# Minibinder mutations against a pectinesterase inhibitor domain-containing protein

A proline near the end of the target chain stood out in this site, offering the starting binder both a ring to lean on and a backbone to hydrogen-bond with. The target was a pectinesterase inhibitor domain-containing protein, and the binder had 66 residues. All structures and changes in binding described here were predicted, and none was measured.

Target sequence: MSSPHLIVPTCRNLLPAMQIRSVLPALLFLLPVASMASEAMMYGFVYQCEADEINRVMVETCTSRFPGLSKEADVALAAWRGRNLAKANAARKACANELSAAAEHVSASDLEAARKRMADIKAEIFSNFEAEIRKQGKAPCHEILKQLQTATGPLEIH

Starting binder: MLLPDEIIDKYAPEFEKILKKVGMTLEELKKLAKEERIEEVAERIKNDFFLTMDWGSLLFKIYIEN

Computed backbone of the complex, before any changes:
């Protein structure tokens, strides 16, 4: 006996209950606990949606602070883009479509709060990376450039 | 979000890479998951930029793949 067997699918079956459905951004607000695990998953979602911008800004932060990294940064970002840019662009568009679809199910104020939370997470990623550089110098920049060149790492788009 | 043993085993190399940086084993993660205490992993890493990003990326990957 399972709650998932409540029967009322949409009248038209326009959104069949198949695993093909995209993750809706509104699901981030429906999580029952604002835990660190839940917030960490939102970091992953925001990265997927904004990956090319996030990586570009982190690289620019590094090359502005440490101009001697410019060649390595260009190589690393180009390598990441060679593997991921098409997927990152598709993911960015998919995220925009998910937010548009969620607008049919949530209030305008809830949708705006979702957009603000996503923007705040992106800003927090940048701020925390800058803080890491202030704390450790070049080392965070070397690590991000290594991750950009690692085909199986956390910066890959799935 | 529940991480049953079979999911933890399915992603074991990825979990181990993160967990060893905070001194945790897969068996400890399985115990935390059964006790519904997964958020303690996030708490241990919250001040480490790279671990926070790694953990979030892995959890999101698991969510979309399962």
């Amino acid at each position: 006996m399972s709650s998932p067997h409540l029967i009322v699918p949409t009248c038209r079956n326009l959104l069949p209950a198949m695993q093909i459905r995209s993750v809706l951004p509104a699901l981030l607000f429906l999580l029952p606990v604002a835990s660190m695990a839940s917030e960490a998953m939102m970091y992953g979602f925001v990265y997927q949606c904004e990956a090319d911008e996030i990586n570009r800004v982190m690289v620019e932060t590094c090359t502005s602070r440490f101009p001697g990294l410019s060649k390595e940064a260009d190589v690393a970002l180009a390598a990441w883009r060679g593997r991921n840019l098409a997927k990152a662009n598709a993911a960015r568009k998919a995220c925009a479509n998910e937010l548009s679809a969620a607008a049919e199910h949530v209030s305008a104020s809830d949708l705006e709060a979702a957009r603000k939370r996503m923007a705040d997470i992106k800003a927090e990623i940048f701020s925390n990376f800058e803080a890491e550089i202030r704390k450790q110098g070049k080392a965070p920049c070397h690590e991000i450039l290594k991750q950009l060149q690692t085909a199986t790492g956390p910066l890959e788009i799935h | 979000m529940l991480l049953p043993d079979e999911i933890i085993d399915k992603y074991a190399p990825e979990f181990e890479k993160i967990l060893k940086k905070v001194g945790m084993t897969l068996e400890e993660l399985k115990k935390l998951a059964k006790e519904e205490r997964i958020e303690e992993v996030a708490e241990r890493i919250k001040n480490d930029f790279f671990l926070t990003m790694d953990w979030g990326s892995l959890l999101f990957k698991i969510y979309i793949e399962n």

That proline was Pro154. The binder met the target mainly through its fourth helix, with support from its third. Each mutant was built on the template, the best design so far, and compared with it.

## S57D/F60I/Y63Q

S57D/F60I/Y63Q was predicted to be severely damaging. In the template, Ser57 hydrogen-bonded to the backbone of target Pro154, Phe60 covered target Met41, Gly44, Phe45 and Gln48, and Tyr63 lay against Met41. The mutant could not be placed reliably on the target, so the effects of adding a charge and removing both rings could not be separated.

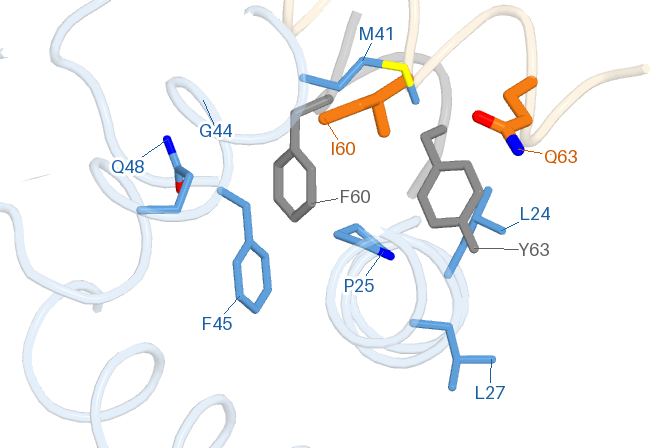
F60I and Y63Q near target Met41, Gly44, Phe45 and Gln48, with old side chains gray, new ones orange and target residues blue. Only one of the repeated predictions is pictured each time, with dashes for its possible hydrogen bonds; the description keeps to bonds found in a majority of the models.

## G56T/F60Y/Y63R

G56T/F60Y/Y63R gave a poorer predicted binder. Gly56 had only grazed the target helix, whereas threonine pressed against target Ala40 and Tyr43. Arg63 kept its contact with target Met41, but Tyr60 did not. The binder shifted, losing contact with target Met36, Ala37 and Ile125, perhaps because there was little room for a side chain at 56.

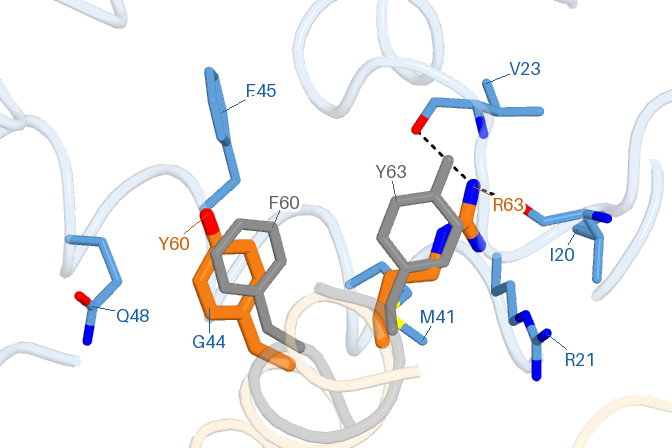
F60Y and Y63R with target Met41, Gly44, Phe45 and Gln48.

## I38L/E39I/D54G

With I38L/E39I/D54G, the modelled interface deteriorated sharply. The binder's Ile38 and Glu39 had sat beside the target loop around Ala37, and its Asp54 against target Pro154. No dependable binding mode emerged. Glycine may have loosened the fourth helix, but there were no new contacts to support that explanation.

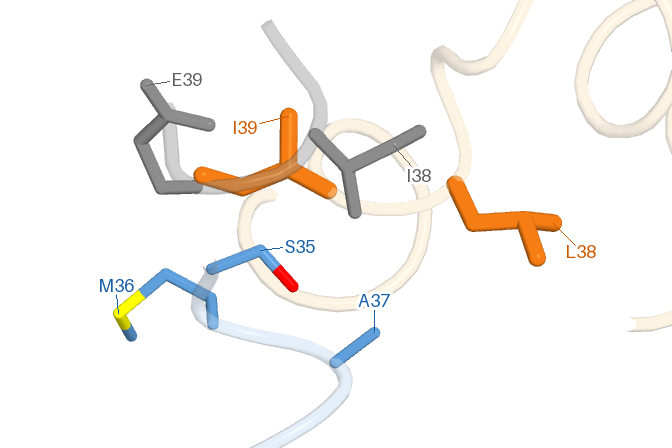
E39I and I38L beside target Ser35, Met36 and Ala37.

## G56D/F60Y/Y63I

G56D/F60Y/Y63I was predicted to be very harmful. It put a carboxylate where Gly56 had skimmed target Ala40, Met41 and Gly44, and altered both rings that touched Met41. Burying a charge against such nonpolar residues is usually costly, although the mutant's position was too uncertain to confirm this as the cause.

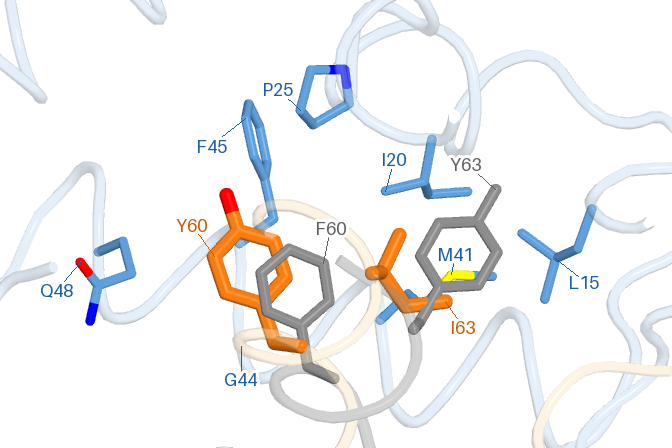
F60Y and Y63I with target Pro25, Met41, Phe45 and Gln48.

## F60Y/K61L/Y63W

F60Y/K61L/Y63W made a much poorer predicted binder, with no trustworthy placement on the target. Both aromatic side chains over target Met41 grew, and leucine replaced the lysine beside target His158. Crowding was a possible reason, but Gly56 was untouched, so a side chain there could not account for every loss involving Tyr60.

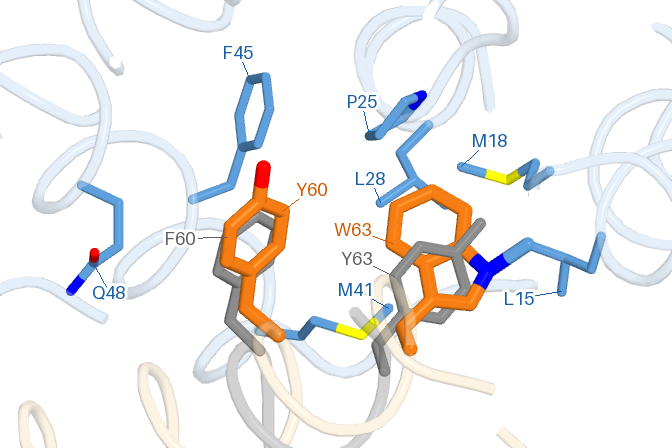
Y63W and F60Y near target Pro25, Met41, Phe45 and Gln48.

## E39Y/F49V/K61T

The modelled interface deteriorated greatly under E39Y/F49V/K61T. Phe49, on the fourth helix, had nestled among target Met58, Ile125, Asn128 and Phe129. Valine offered less nonpolar surface and no polar group in exchange. With no credible complex, its effect could not be distinguished from those beside the target's Met36 loop and His158.

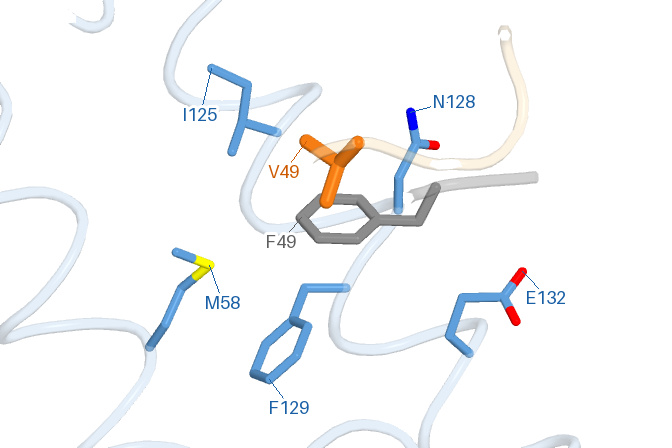
F49V among target Met58, Ile125, Asn128, Phe129 and Glu132.

## E39D/A42F/S57N

E39D/A42F/S57N was predicted to be advantageous and became the template. On the binder's third helix, Ala42 had touched target Met36, while phenylalanine reached target Glu39, Ala40 and Tyr43. Binder Asp39 settled against Met36, which its predecessor had only brushed. Asn57 preserved the hydrogen bond to target Pro154. The ring's wider coverage plausibly helped, though no mutation was tested alone.

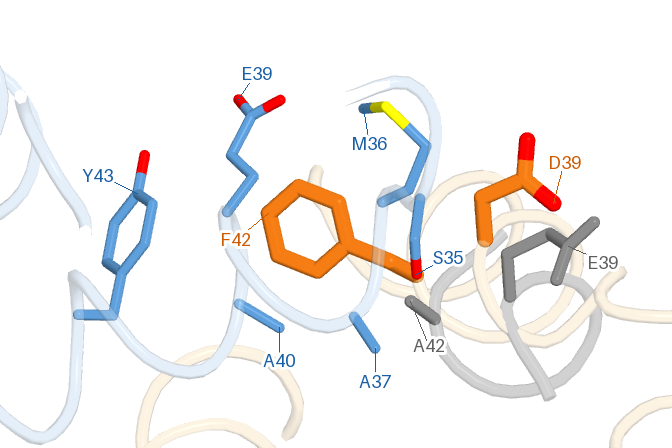
A42F and E39D with target Met36, Ala37, Glu39, Ala40 and Tyr43.

## M1E/F60V/N66H

The modelled interface improved with M1E/F60V/N66H, and all three mutations were carried forward. Neither end of the binder held a steady contact just before or after the change. Val60 retained the phenylalanine's partners, target Met41, Gly44, Phe45 and Gln48. Meanwhile binder Phe49 gained target Glu132, Met53 gained target Tyr43, and Tyr63 gained target Phe45. A compact side chain at 60 may have let the helix seat more fully.

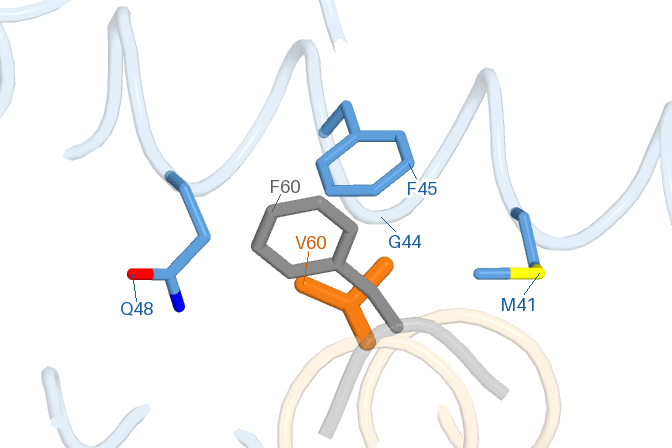
F60V against target Met41, Gly44, Phe45 and Gln48.

## G56I/N57M/V60Y

G56I/N57M/V60Y was predicted to be highly damaging. Ile56 pushed against target Ala40 and Tyr43, as threonine had. Met57 touched target Gly44, Tyr47 and Pro154 but lacked asparagine's hydrogen bond, while Tyr60 kept valine's partners. The binder moved, taking Met53 away from target Tyr43 and Ile125, and Asp54 away from Pro154. The added bulk seemed to wedge the helices apart.

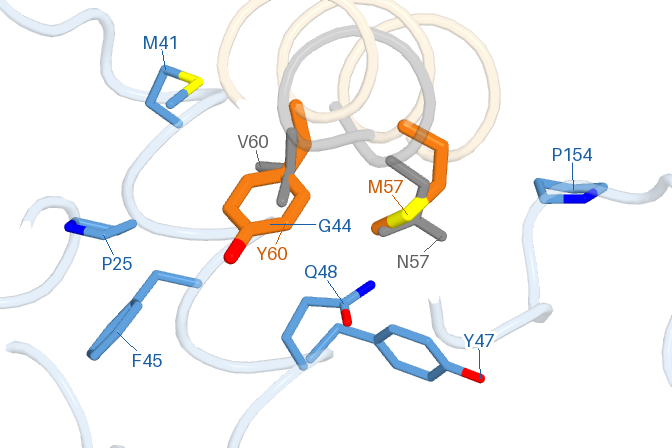
V60Y and N57M with target Gly44, Phe45, Tyr47, Gln48 and Pro154.

## F42Y/G56D/N57D

F42Y/G56D/N57D produced a far poorer predicted binder. Tyr42 kept target Ala40 but lost target Met36 and Glu39, and Asp56 also met Ala40. Asp57 hydrogen-bonded to target His158 instead of the Pro154 backbone, consistent with a carboxylate's inability to donate to a carbonyl. The binder again shifted, and its Met53 and Asp54 lost the same contacts as in the preceding mutant.

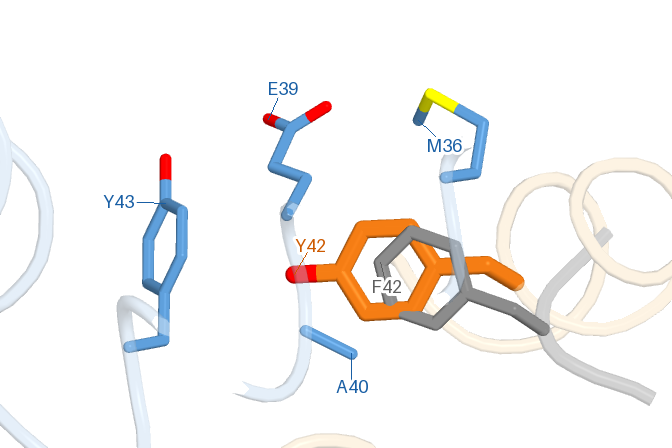
F42Y near target Met36, Glu39, Ala40 and Tyr43.

## F49S/D54S/I64K

F49S/D54S/I64K was predicted to be helpful and became the template. Ser49 stayed against target Ile125 and Phe129 and hydrogen-bonded to their backbones, while its own backbone bonded to target Glu132. Ser54 remained beside target Pro154, and Lys64 turned isoleucine's simple contact with target Gln48 into a hydrogen bond.

Elsewhere, binder Lys21 formed a salt bridge with target Glu143, and Phe50 exchanged target Pro140 for Pro154 and Leu155. The new polar bonds may have outweighed the loss of the ring and of the recently gained contacts with target Tyr43 and Phe45.

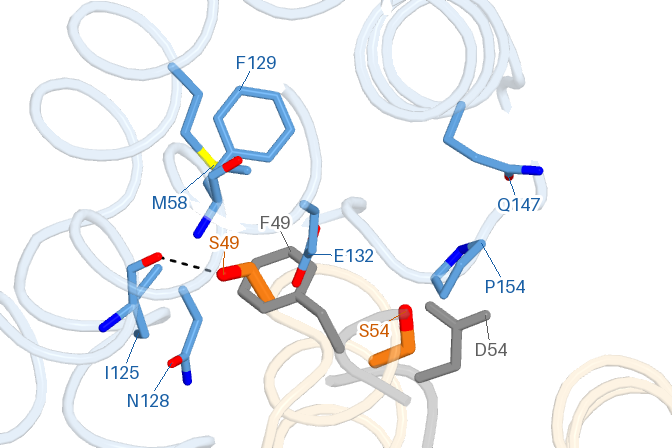
F49S and D54S with target Ile125, Phe129, Glu132 and Pro154.

## N57L/L59E/V60M

N57L/L59E/V60M was predicted to be severely harmful. By then, binder Asn57 hydrogen-bonded to target Gln48 and the backbones of Pro154 and Glu156, which a leucine side chain cannot do. Glu59 also brought charge near target Ala40 and Met41, and Met60 lengthened a compact side chain. Any of these could have contributed, as no convincing arrangement of the pair was found.

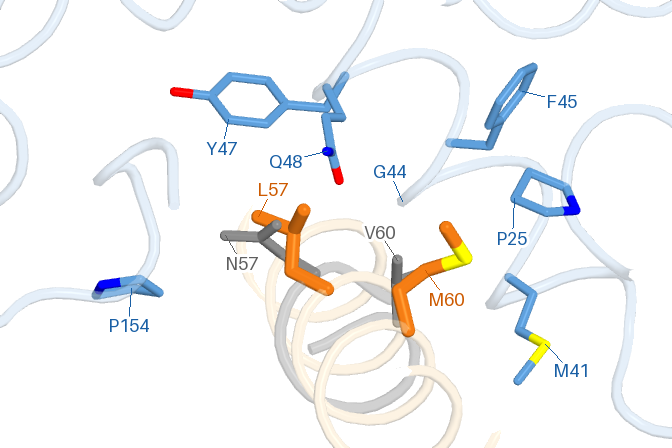
N57L and V60M near target Met41, Phe45, Tyr47, Gln48 and Pro154.

## S49P/K64V/E65P

Under S49P/K64V/E65P, the modelled interface deteriorated badly. Pro49 touched target Ile125, Asn128 and Phe129 but, having neither a hydroxyl nor a backbone NH, made none of serine's hydrogen bonds. Val64 traded the bond to target Gln48 for contact with Phe45. Pro65 stayed at the fringe but may have distorted the helix, since binder Val60 and Tyr63 both left target Met41.

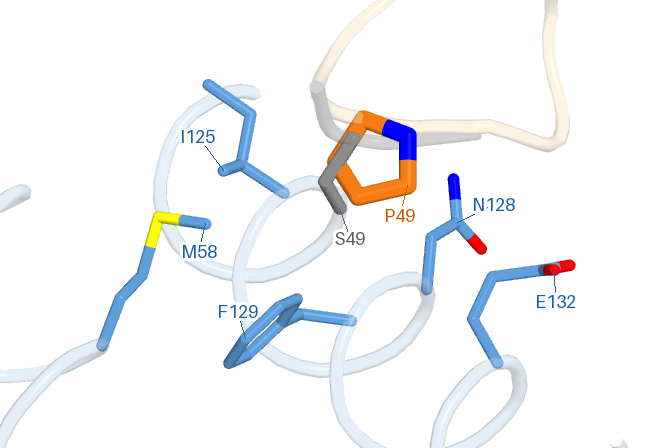
S49P among target Ile125, Asn128, Phe129 and Glu132.

## E1M/V60Y/K64Q

E1M/V60Y/K64Q was a poorer predicted binder. Binder Met1 only brushed target Met41. Tyr60 reached target Pro25 but gave up Met41, and Gln64 lost the hydrogen bond to target Gln48. Further away, binder Ser49 lost its bonds to the target's Ile125 and Phe129 backbones, suggesting that a change at one end of the helix could unseat the other.

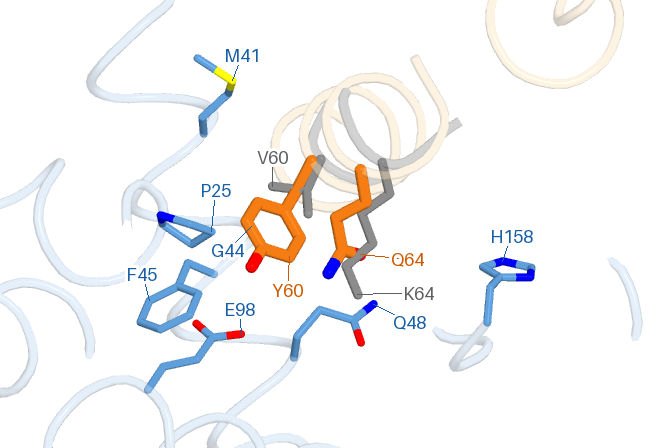
V60Y and K64Q with target Pro25, Met41, Phe45 and Gln48.

## F50T/V60H/K64Y

F50T/V60H/K64Y was predicted to be damaging. Phe50 had spanned target Ile144, Gln147, Pro154 and Leu155, of which the smaller threonine kept only Gln147. His60 lost target Met41, and Tyr64 no longer bonded to target Gln48. Binder Phe42 and Met53 picked up contacts, apparently too little to offset the lost nonpolar coverage.

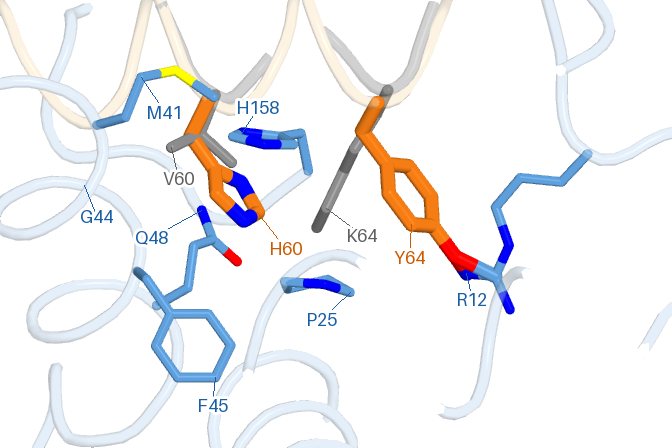
V60H and K64Y near target Arg12, Met41, Phe45 and Gln48.

## E1R/K64E/E65R

E1R/K64E/E65R was predicted to be tolerated, with essentially no change, and the template was kept. Arg1 found no steady partner, and Arg65 merely skimmed target His158. Glu64 lost the hydrogen bond to target Gln48, and binder His66 lost its bond to target Arg21. That three charge reversals mattered so little suggested these positions were peripheral and those bonds dispensable.

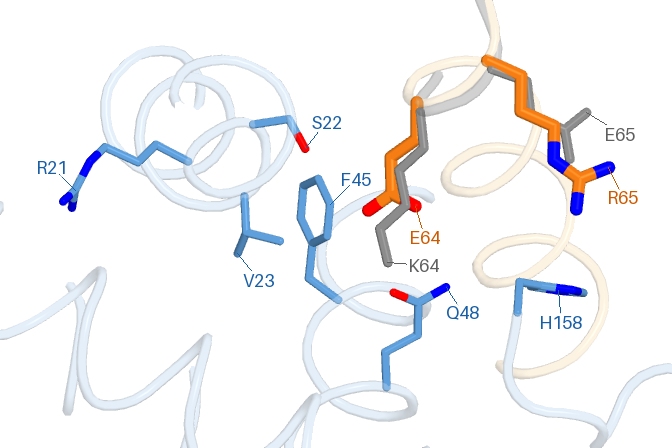
K64E and E65R near target Arg21, Phe45, Gln48 and His158.

## S49V/F50K/L59R

S49V/F50K/L59R was predicted to be very harmful. Val49 kept the backbone bond to target Glu132 but lacked the hydroxyl that had engaged target Ile125 and Phe129. Lys50 formed a salt bridge with target Glu143 while abandoning Pro154 and Leu155. Arg59 moved against target Met41, which binder Val60 lost, and binder Met53 left Ile125. The salt bridge was evidently too little compensation.

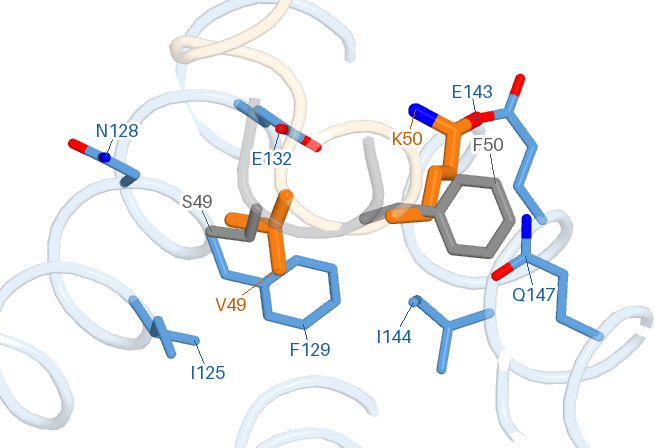
S49V and F50K with target Ile125, Phe129, Glu132, Glu143 and Ile144.

## The resulting design

The best design combined E39D/A42F/S57N, M1E/F60V/N66H and F49S/D54S/I64K. It was a far better predicted binder than the starting sequence, and its interface was modelled with confidence.

Final binder: ELLPDEIIDKYAPEFEKILKKVGMTLEELKKLAKEERIDEVFERIKNDSFLTMSWGNLLVKIYKEH

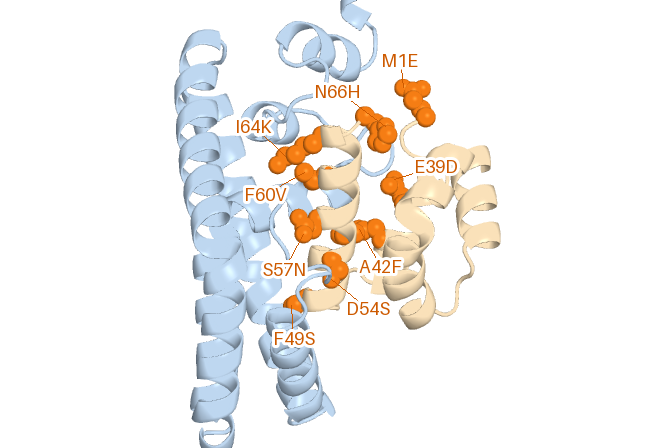
The whole final complex, with the target pale blue, the binder pale orange and side chains that differ from the start as orange spheres.

## What the target wanted

Because mutations always came in threes, the preferences at single positions remained inferences. The predictions favored a fourth helix lying close to the target, with small polar side chains where target backbone was within reach. These were Ser49, beside target Ile125 and Phe129, and Asn57, beside target Pro154 and Glu156. Every mutant with aspartate or a nonpolar side chain at 57 fared much worse.

Nonpolar coverage came from binder Phe42 on target Ala40 and Tyr43, Phe50 on target Ile144, Pro154 and Leu155, and Met53 on target Tyr47, Met58 and Ile125. The target's Met41 and Phe45 patch appeared to suit compact Val60, with binder Tyr63 alongside. Mutants carrying tyrosine, histidine, methionine or even isoleucine at 60 all lost ground.

The predictions also favored keeping Gly56, since every side chain tried there accompanied a displaced or uncertain binder. They argued against charge at 59, prolines in the fourth helix, and exchanging the Phe50 ring for a small or charged residue. Binder positions 1, 64 and 65 appeared the most forgiving of changes in charge.